# Tuning a minibinder for a lipocalin-like protein

The target is a lipocalin-like domain-containing protein from Hyphomicrobiales, possibly one domain of it: MAPTLPAPASLRRTSTPSRIPVRPNGPREPFASRWRMTSLQITDSQGKKADVPYSGQVIFSQSGTLSVQAMDQDPAAKPTTYTANGYEAYYGPVAIDEEKSTFTITVESSLVRNLIGQELQRVFEVAGDHLVITPVDPEEGWRVTYERL

The starting binder has 92 residues: KKYRLKTKNLEVDVKIPDSGPFGIFASPKSQKKLLDFLEKAFEEYDVDEESKKLLDEIEKDSKNGRIYLDDLMELLDKLKKNDNFSVEEISQ

The target's site combines nonpolar strand residues (L40, I42, Y54, W142, V144), a loop from K78 to Y82, and acidic groups at D72, D137, E139 and E140. At the start, binder P21 and F22 lie against the nonpolar patch, while binder E57, D61 and D71 pair with target K78.

Nothing here is measured in a lab: every structure and outcome is a computer prediction. Each round mutates the baseline, the best binder so far, and is judged against it.

## Round 1

Problem: What does P17F, in a binder loop, do?

Solution: Predicted affinity rises sharply, and P17F enters the baseline. The proline only grazes target E140, whereas the phenylalanine packs against it. Binder I24 and K32 gain contacts with target W142 and S45 respectively, though binder K15 loses its salt bridge to target D137. The ring probably offers more surface to the glutamate's carbon chain, and removing proline may let the loop settle.

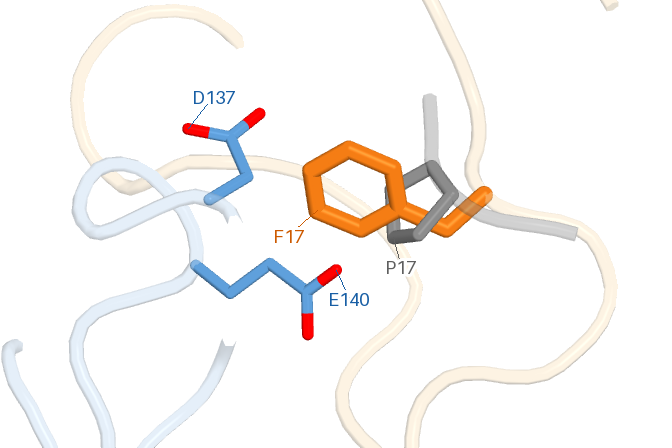
P17F near target D137 and E140, with the old side chain gray, the new one orange and target residues blue. These views use one predicted model apiece and draw its polar contacts as dashes; only those that persist from model to model count as bonds in the text.

## Round 2

Problem: How does G65Y, in the loop after helix 2, fare?

Solution: The modelled interaction gets weaker, so the baseline stands. Glycine brushes target I42 and D44; tyrosine packs on target D44, A50 and V52, while binder P21 leaves target R122. Added contact is no guarantee of improvement. This turn may need glycine's small size or backbone freedom.

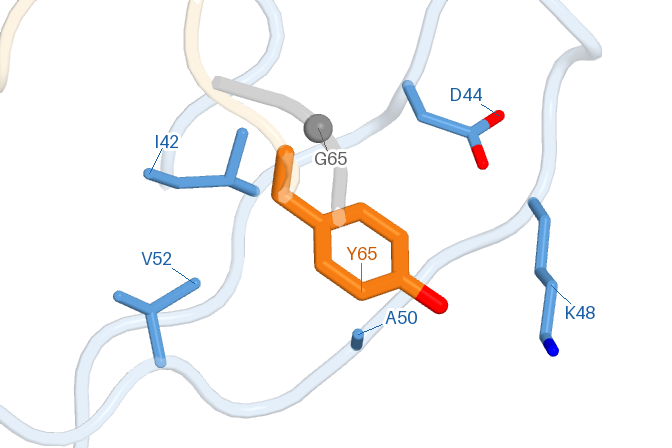
G65Y with target I42, D44, A50 and V52.

## Round 3

Problem: What follows from P21A+L35M+Y68H, which changes two loops and helix 1?

Solution: The combination is predicted to be strongly deleterious and is dropped. Of proline's target partners Y82, R122 and W142, A21 keeps only W142. H68 still lies against target K78 and hydrogen-bonds to the backbone of target P79, but lacks tyrosine's packing on target T80. M35 loses leucine's faint touch on target S45. Reduced packing is a plausible cause, though no single mutation can be blamed.

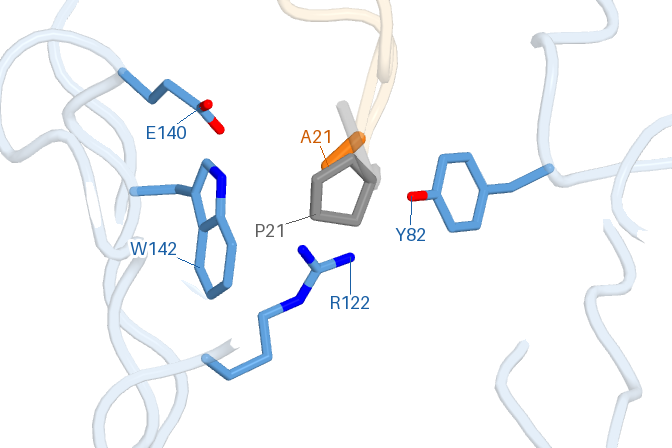
P21A with target Y82, R122, E140 and W142.

## Round 4

Problem: What happens with R66I, in the loop between helices 2 and 3?

Solution: Predicted affinity falls steeply, and R66 stays. Arginine forms a salt bridge with target D72, while isoleucine merely skims target I42. Binder P21 and F22 also lose some packing. A short, uncharged side chain cannot replace the ion pair, which may help hold the binder in position.

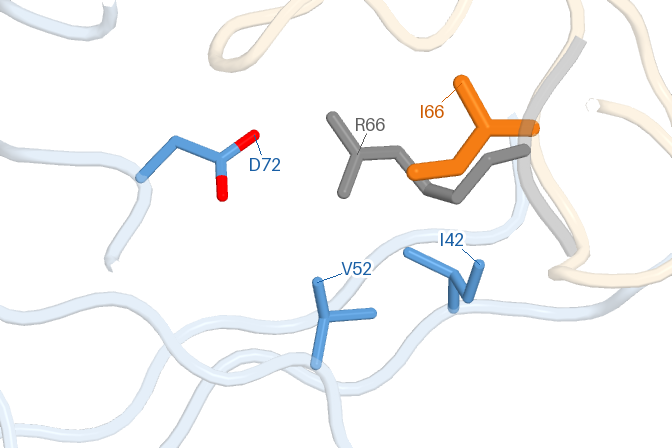
R66I with target I42, V52 and D72.

## Round 5

Problem: What is the effect of F25V+D70E, in a loop and helix 3?

Solution: The pair is computed to be favorable and joins the baseline. Position 25 has no lasting target contact either way, and the longer E70 only just reaches target P79. Elsewhere, binder K15 gains salt bridges to target D137 and E139, and binder F17 packs on target E139. Those contacts also appear in unfavorable variants, so they do not fully explain the gain, and neither mutation can be credited alone.

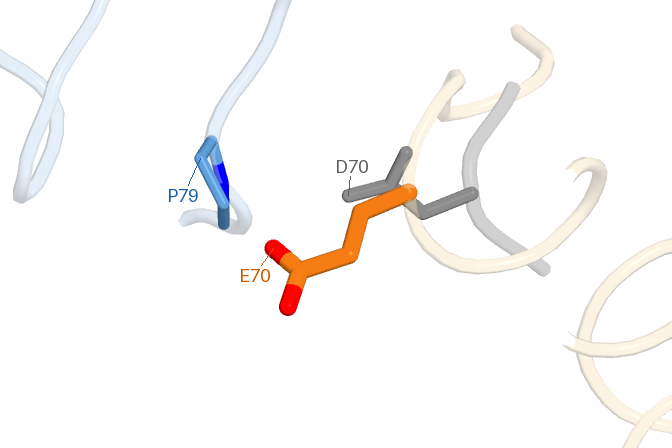
D70E beside target P79.

## Round 6

Problem: How does G20N+I67G+E74K, spanning two loops and helix 3, compare?

Solution: It is predicted to be neutral and is not adopted. Like glycine, N20 only brushes the target around T81, Y82 and E140. Positions 67 and 74 make no steady contact before or after. Binder S19 and P21 gain hydrogen bonds to target T81 and T80 while bonds elsewhere disappear, perhaps an even trade.

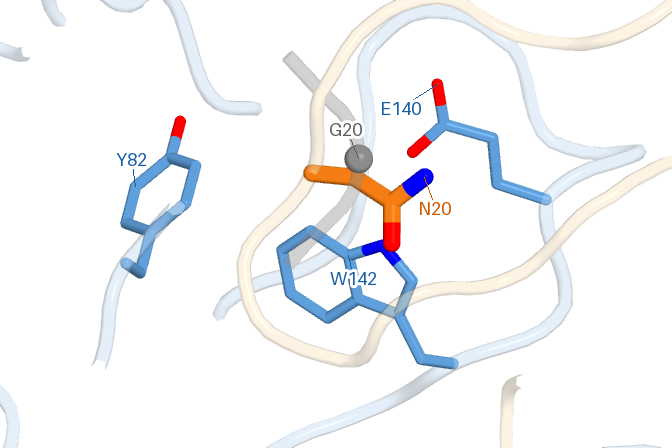
G20N with target Y82, E140 and W142.

## Round 7

Problem: What does L5F+D18E+N64K do, across strand 1, a loop and helix 2?

Solution: The modelled interaction gets stronger, and all three mutations carry forward. Positions 5 and 18 stay clear of the target, and K64 grazes target I42, T43 and D44 just as asparagine does. Binder P28 gains packing on target T43 and D44. A lysine near an aspartate may help electrostatically, but no salt bridge forms there, and the cause remains uncertain.

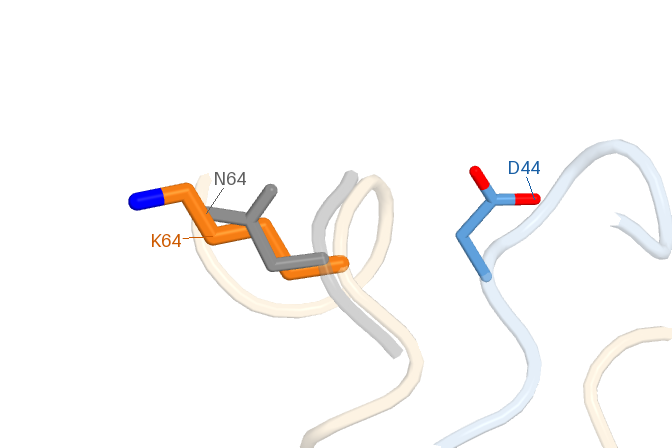
N64K beside target D44.

## Round 8

Problem: What comes of S62Y+G65Q, in helix 2 and the following loop?

Solution: The pair is computed to be highly unfavorable and is set aside. The binder shifts on the target. Y62 loses serine's light contact with target S45, Q65 reaches target A50 and V52, and binder K63 loses its backbone hydrogen bond to target S45. As in round 2, a larger residue at 65 may disturb the turn, although S62Y could contribute.

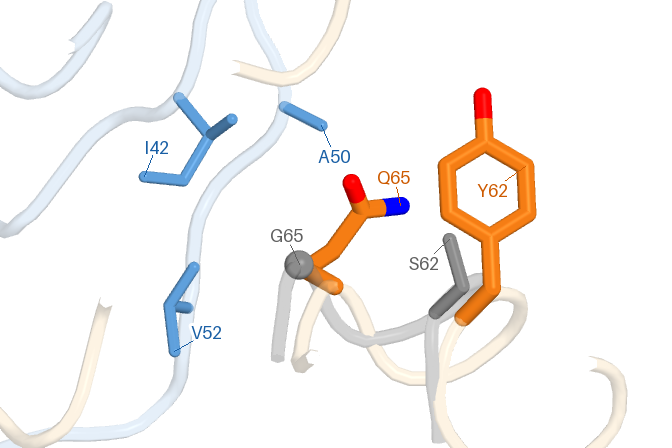
S62Y+G65Q with target I42, A50 and V52, the old binder laid onto the new pose.

## Round 9

Problem: How does the loop mutation I24E affect the design?

Solution: Predicted affinity drops sharply, so I24 remains. Isoleucine nestles against target I42, E140 and W142; with glutamate, no reliable bound arrangement emerges. The likely reason is that a negative charge suits neither the nonpolar surface nor the acidic neighbor.

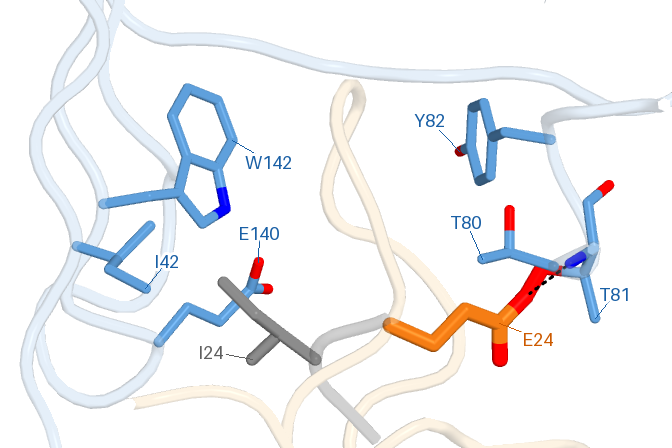
I24E with target I42, Y82, E140 and W142.

## Round 10

Problem: What about P21Y+G23V+D61S, in the same loop and helix 2?

Solution: The trio is predicted to be severely deleterious and is discarded. In the baseline, P21 rests on target Y82 and W142, G23 skims target T80, and D61 pairs with target K78. The variant cannot be placed with confidence, so its contacts are unknown. Crowding in the loop, loss of the charge pair, or both could be responsible.

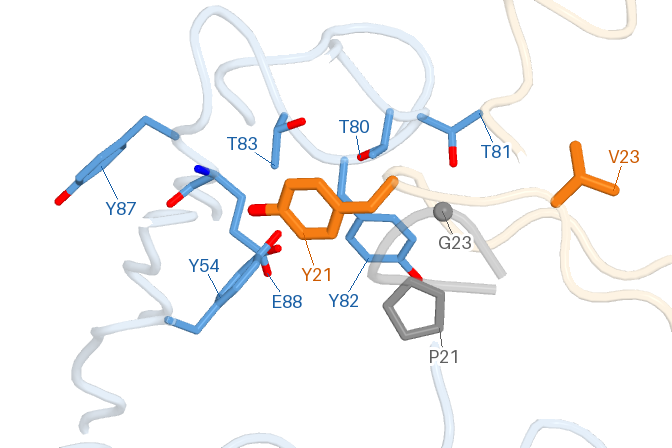
P21Y+G23V laid onto the earlier design's pose, with target Y54, T80, T81 and Y82.

## Round 11

Problem: What does K78Y, in the binder's own helix 3, do?

Solution: The modelled interaction gets much weaker, and the lysine is kept. Neither side chain makes steady contact with the target. Even so, binder K63 loses its hydrogen bonds to target S45, and binder K15 its salt bridge to target E139. Local contacts do not explain this; an effect on the binder's fold is possible.

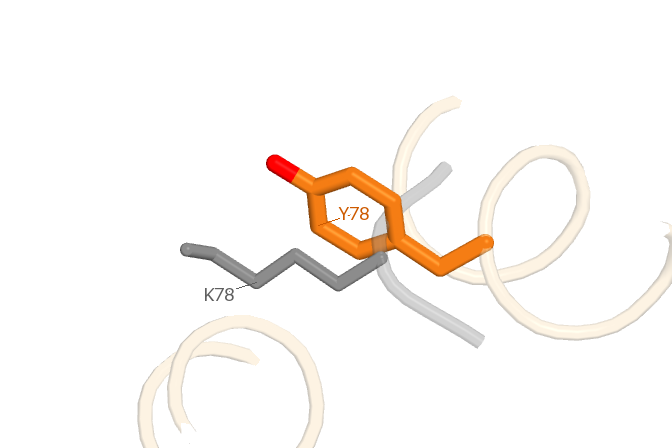
Binder K78Y, with no target residue close enough to be drawn.

## Round 12

Problem: How does P28Q+D61S, in helices 1 and 2, turn out?

Solution: Predicted affinity falls a long way, leaving the baseline unchanged. Q28 keeps proline's contacts with target T43 and D44 and adds target S45 and G47, but S61 gives up aspartate's salt bridge to target K78. Both variants containing D61S fare badly, which suggests the charge matters, though it is never tested alone.

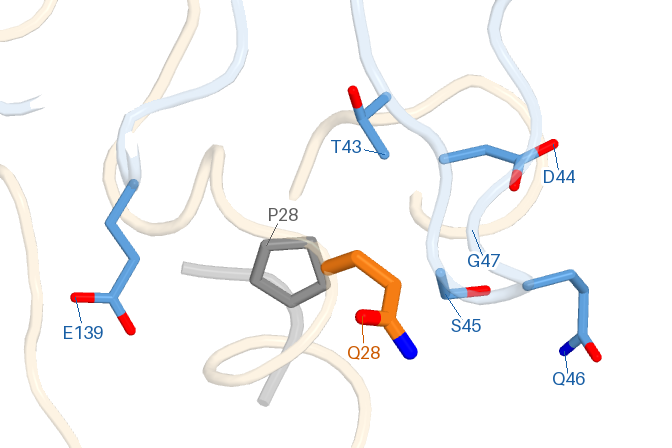
P28Q with target T43, D44, S45 and G47.

## Round 13

Problem: What is the effect of L69R, in helix 3?

Solution: It is computed to be unfavorable and is not kept. Leucine packs against target T81, which arginine hardly reaches, and binder K63 again loses its bonds to target S45. A compact nonpolar side chain probably fits the threonine better than a long, charged one.

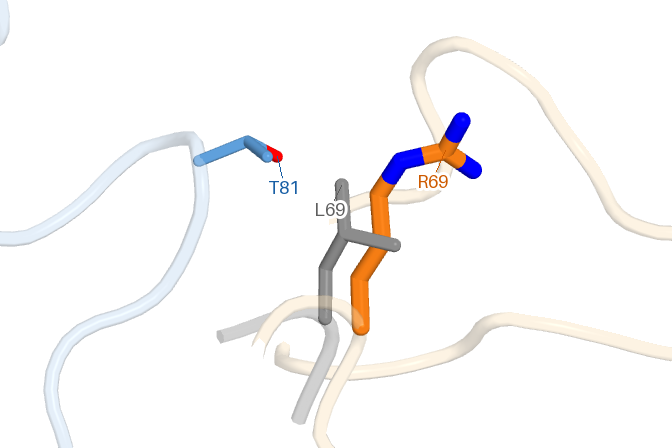
L69R beside target T81.

## Round 14

Problem: What happens when F17P+K64N restores two starting residues?

Solution: The modelled interaction becomes far weaker, so F17 and K64 stay. Proline has none of phenylalanine's packing on target E139 and E140, and binder K15 loses its salt bridges. N64 brushes only target I42, where lysine also grazes target T43 and D44. Round 1 isolates position 17, so F17P probably accounts for much of the loss.

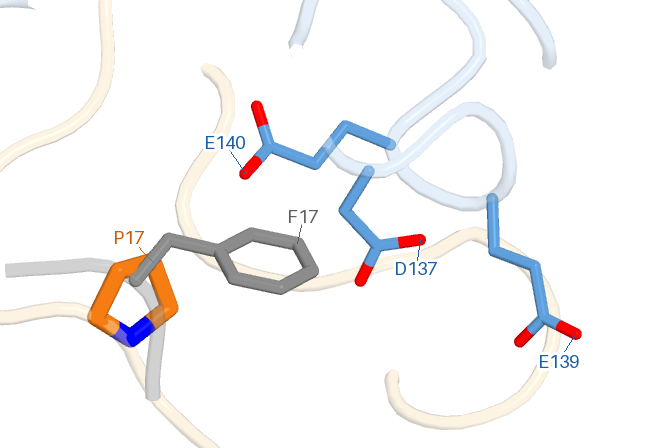
F17P with target D137, E139 and E140.

## Round 15

Problem: How do the adjacent loop mutations S19E+G20N fare?

Solution: Predicted affinity holds about level, and the baseline stands. E19 retains the backbone hydrogen bond to target Y82 but loses serine's bond to target Q118. N20 replaces glycine's light touches with hydrogen bonds to target T81 and E140, which may compensate.

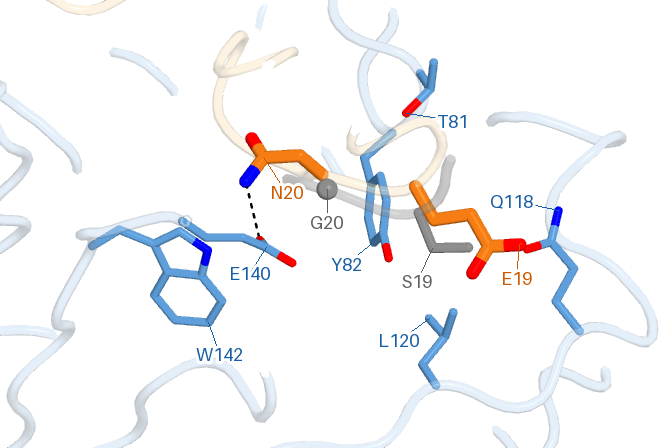
S19E+G20N with target T81, Y82, Q118 and E140.

## Round 16

Problem: What results from S19G+R66V, in two separate loops?

Solution: This pair is predicted to be strongly deleterious and is rejected. The binder moves on the target. G19 keeps the backbone bond to target Y82 but not the bond to target Q118. V66 loses arginine's salt bridge to target D72 and its packing on target I42. Rounds 4 and 15 point to arginine's removal as the likelier cause.

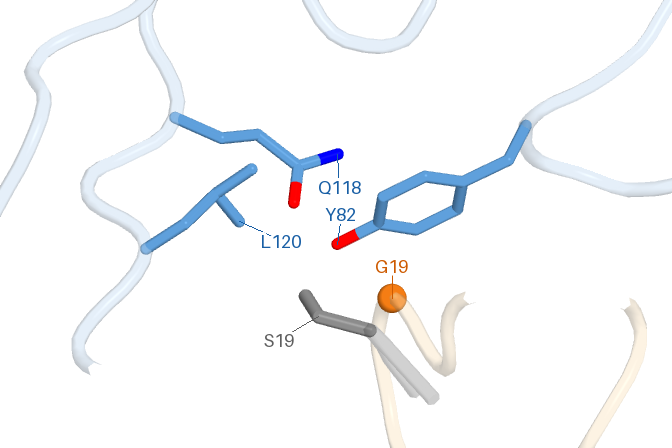
S19G with target Y82, Q118 and L120.

## Round 17

Problem: What does L10V+S19D+G20N, all in loops, do?

Solution: The set is computed to be neutral and is not carried forward. Position 10 stays off the target. D19 loses serine's hydrogen bonds to target Y82 and Q118, while N20 bonds to target E140 and binder P21's backbone to target T80. Polar contacts here seem partly interchangeable.

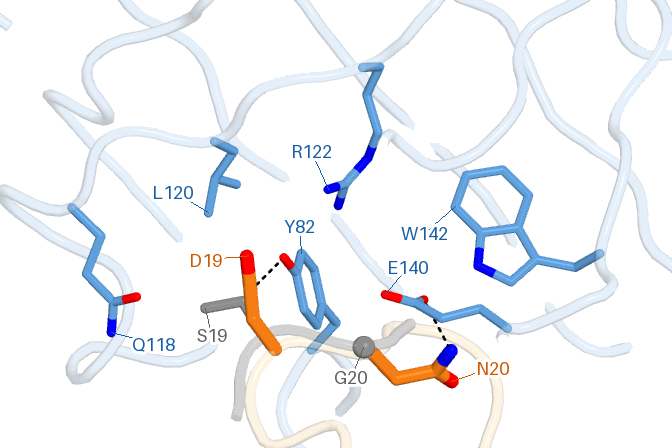
S19D+G20N with target Y82, Q118, R122 and E140.

## The resulting design

The best design comes from round 7 and carries L5F+P17F+D18E+F25V+N64K+D70E: KKYRFKTKNLEVDVKIFESGPFGIVASPKSQKKLLDFLEKAFEEYDVDEESKKLLDEIEKDSKKGRIYLEDLMELLDKLKKNDNFSVEEISQ

Its interface is confidently modelled, and its predicted affinity is far above that of the starting binder.

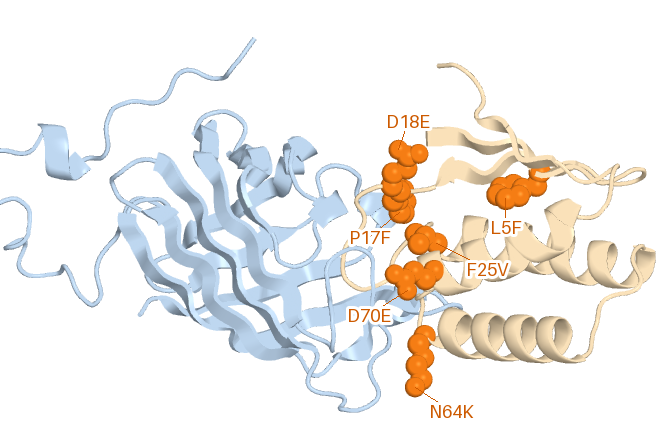
The whole final complex, with the target pale blue, the binder pale orange and side chains that differ from the start as orange spheres.

## What this target wants

The predictions favor a nonpolar binder loop: phenylalanine at 17 against target E139 and E140, proline at 21 on target Y82 and W142, and isoleucine at 24 on target I42 and W142. Binder F22, never mutated, covers target L40, Y54, W142 and V144. Binder Y68 and L69 add packing along the target's K78–T81 stretch.

Around this core, they favor complementary charges: binder R66 for target D72, binder K15 for target D137 and E139, and binder E57, D61 and D71 for target K78. Of these, only R66 is tested alone. Binder positions 19 and 20 tolerate the polar pairs tried.

In the binder, the predictions argue against proline at 17, an acid at 24, bulk at 65, short nonpolar residues at 66 and arginine at 69. They also disfavor tyrosine at binder position 78, even though it makes no steady contact with the target.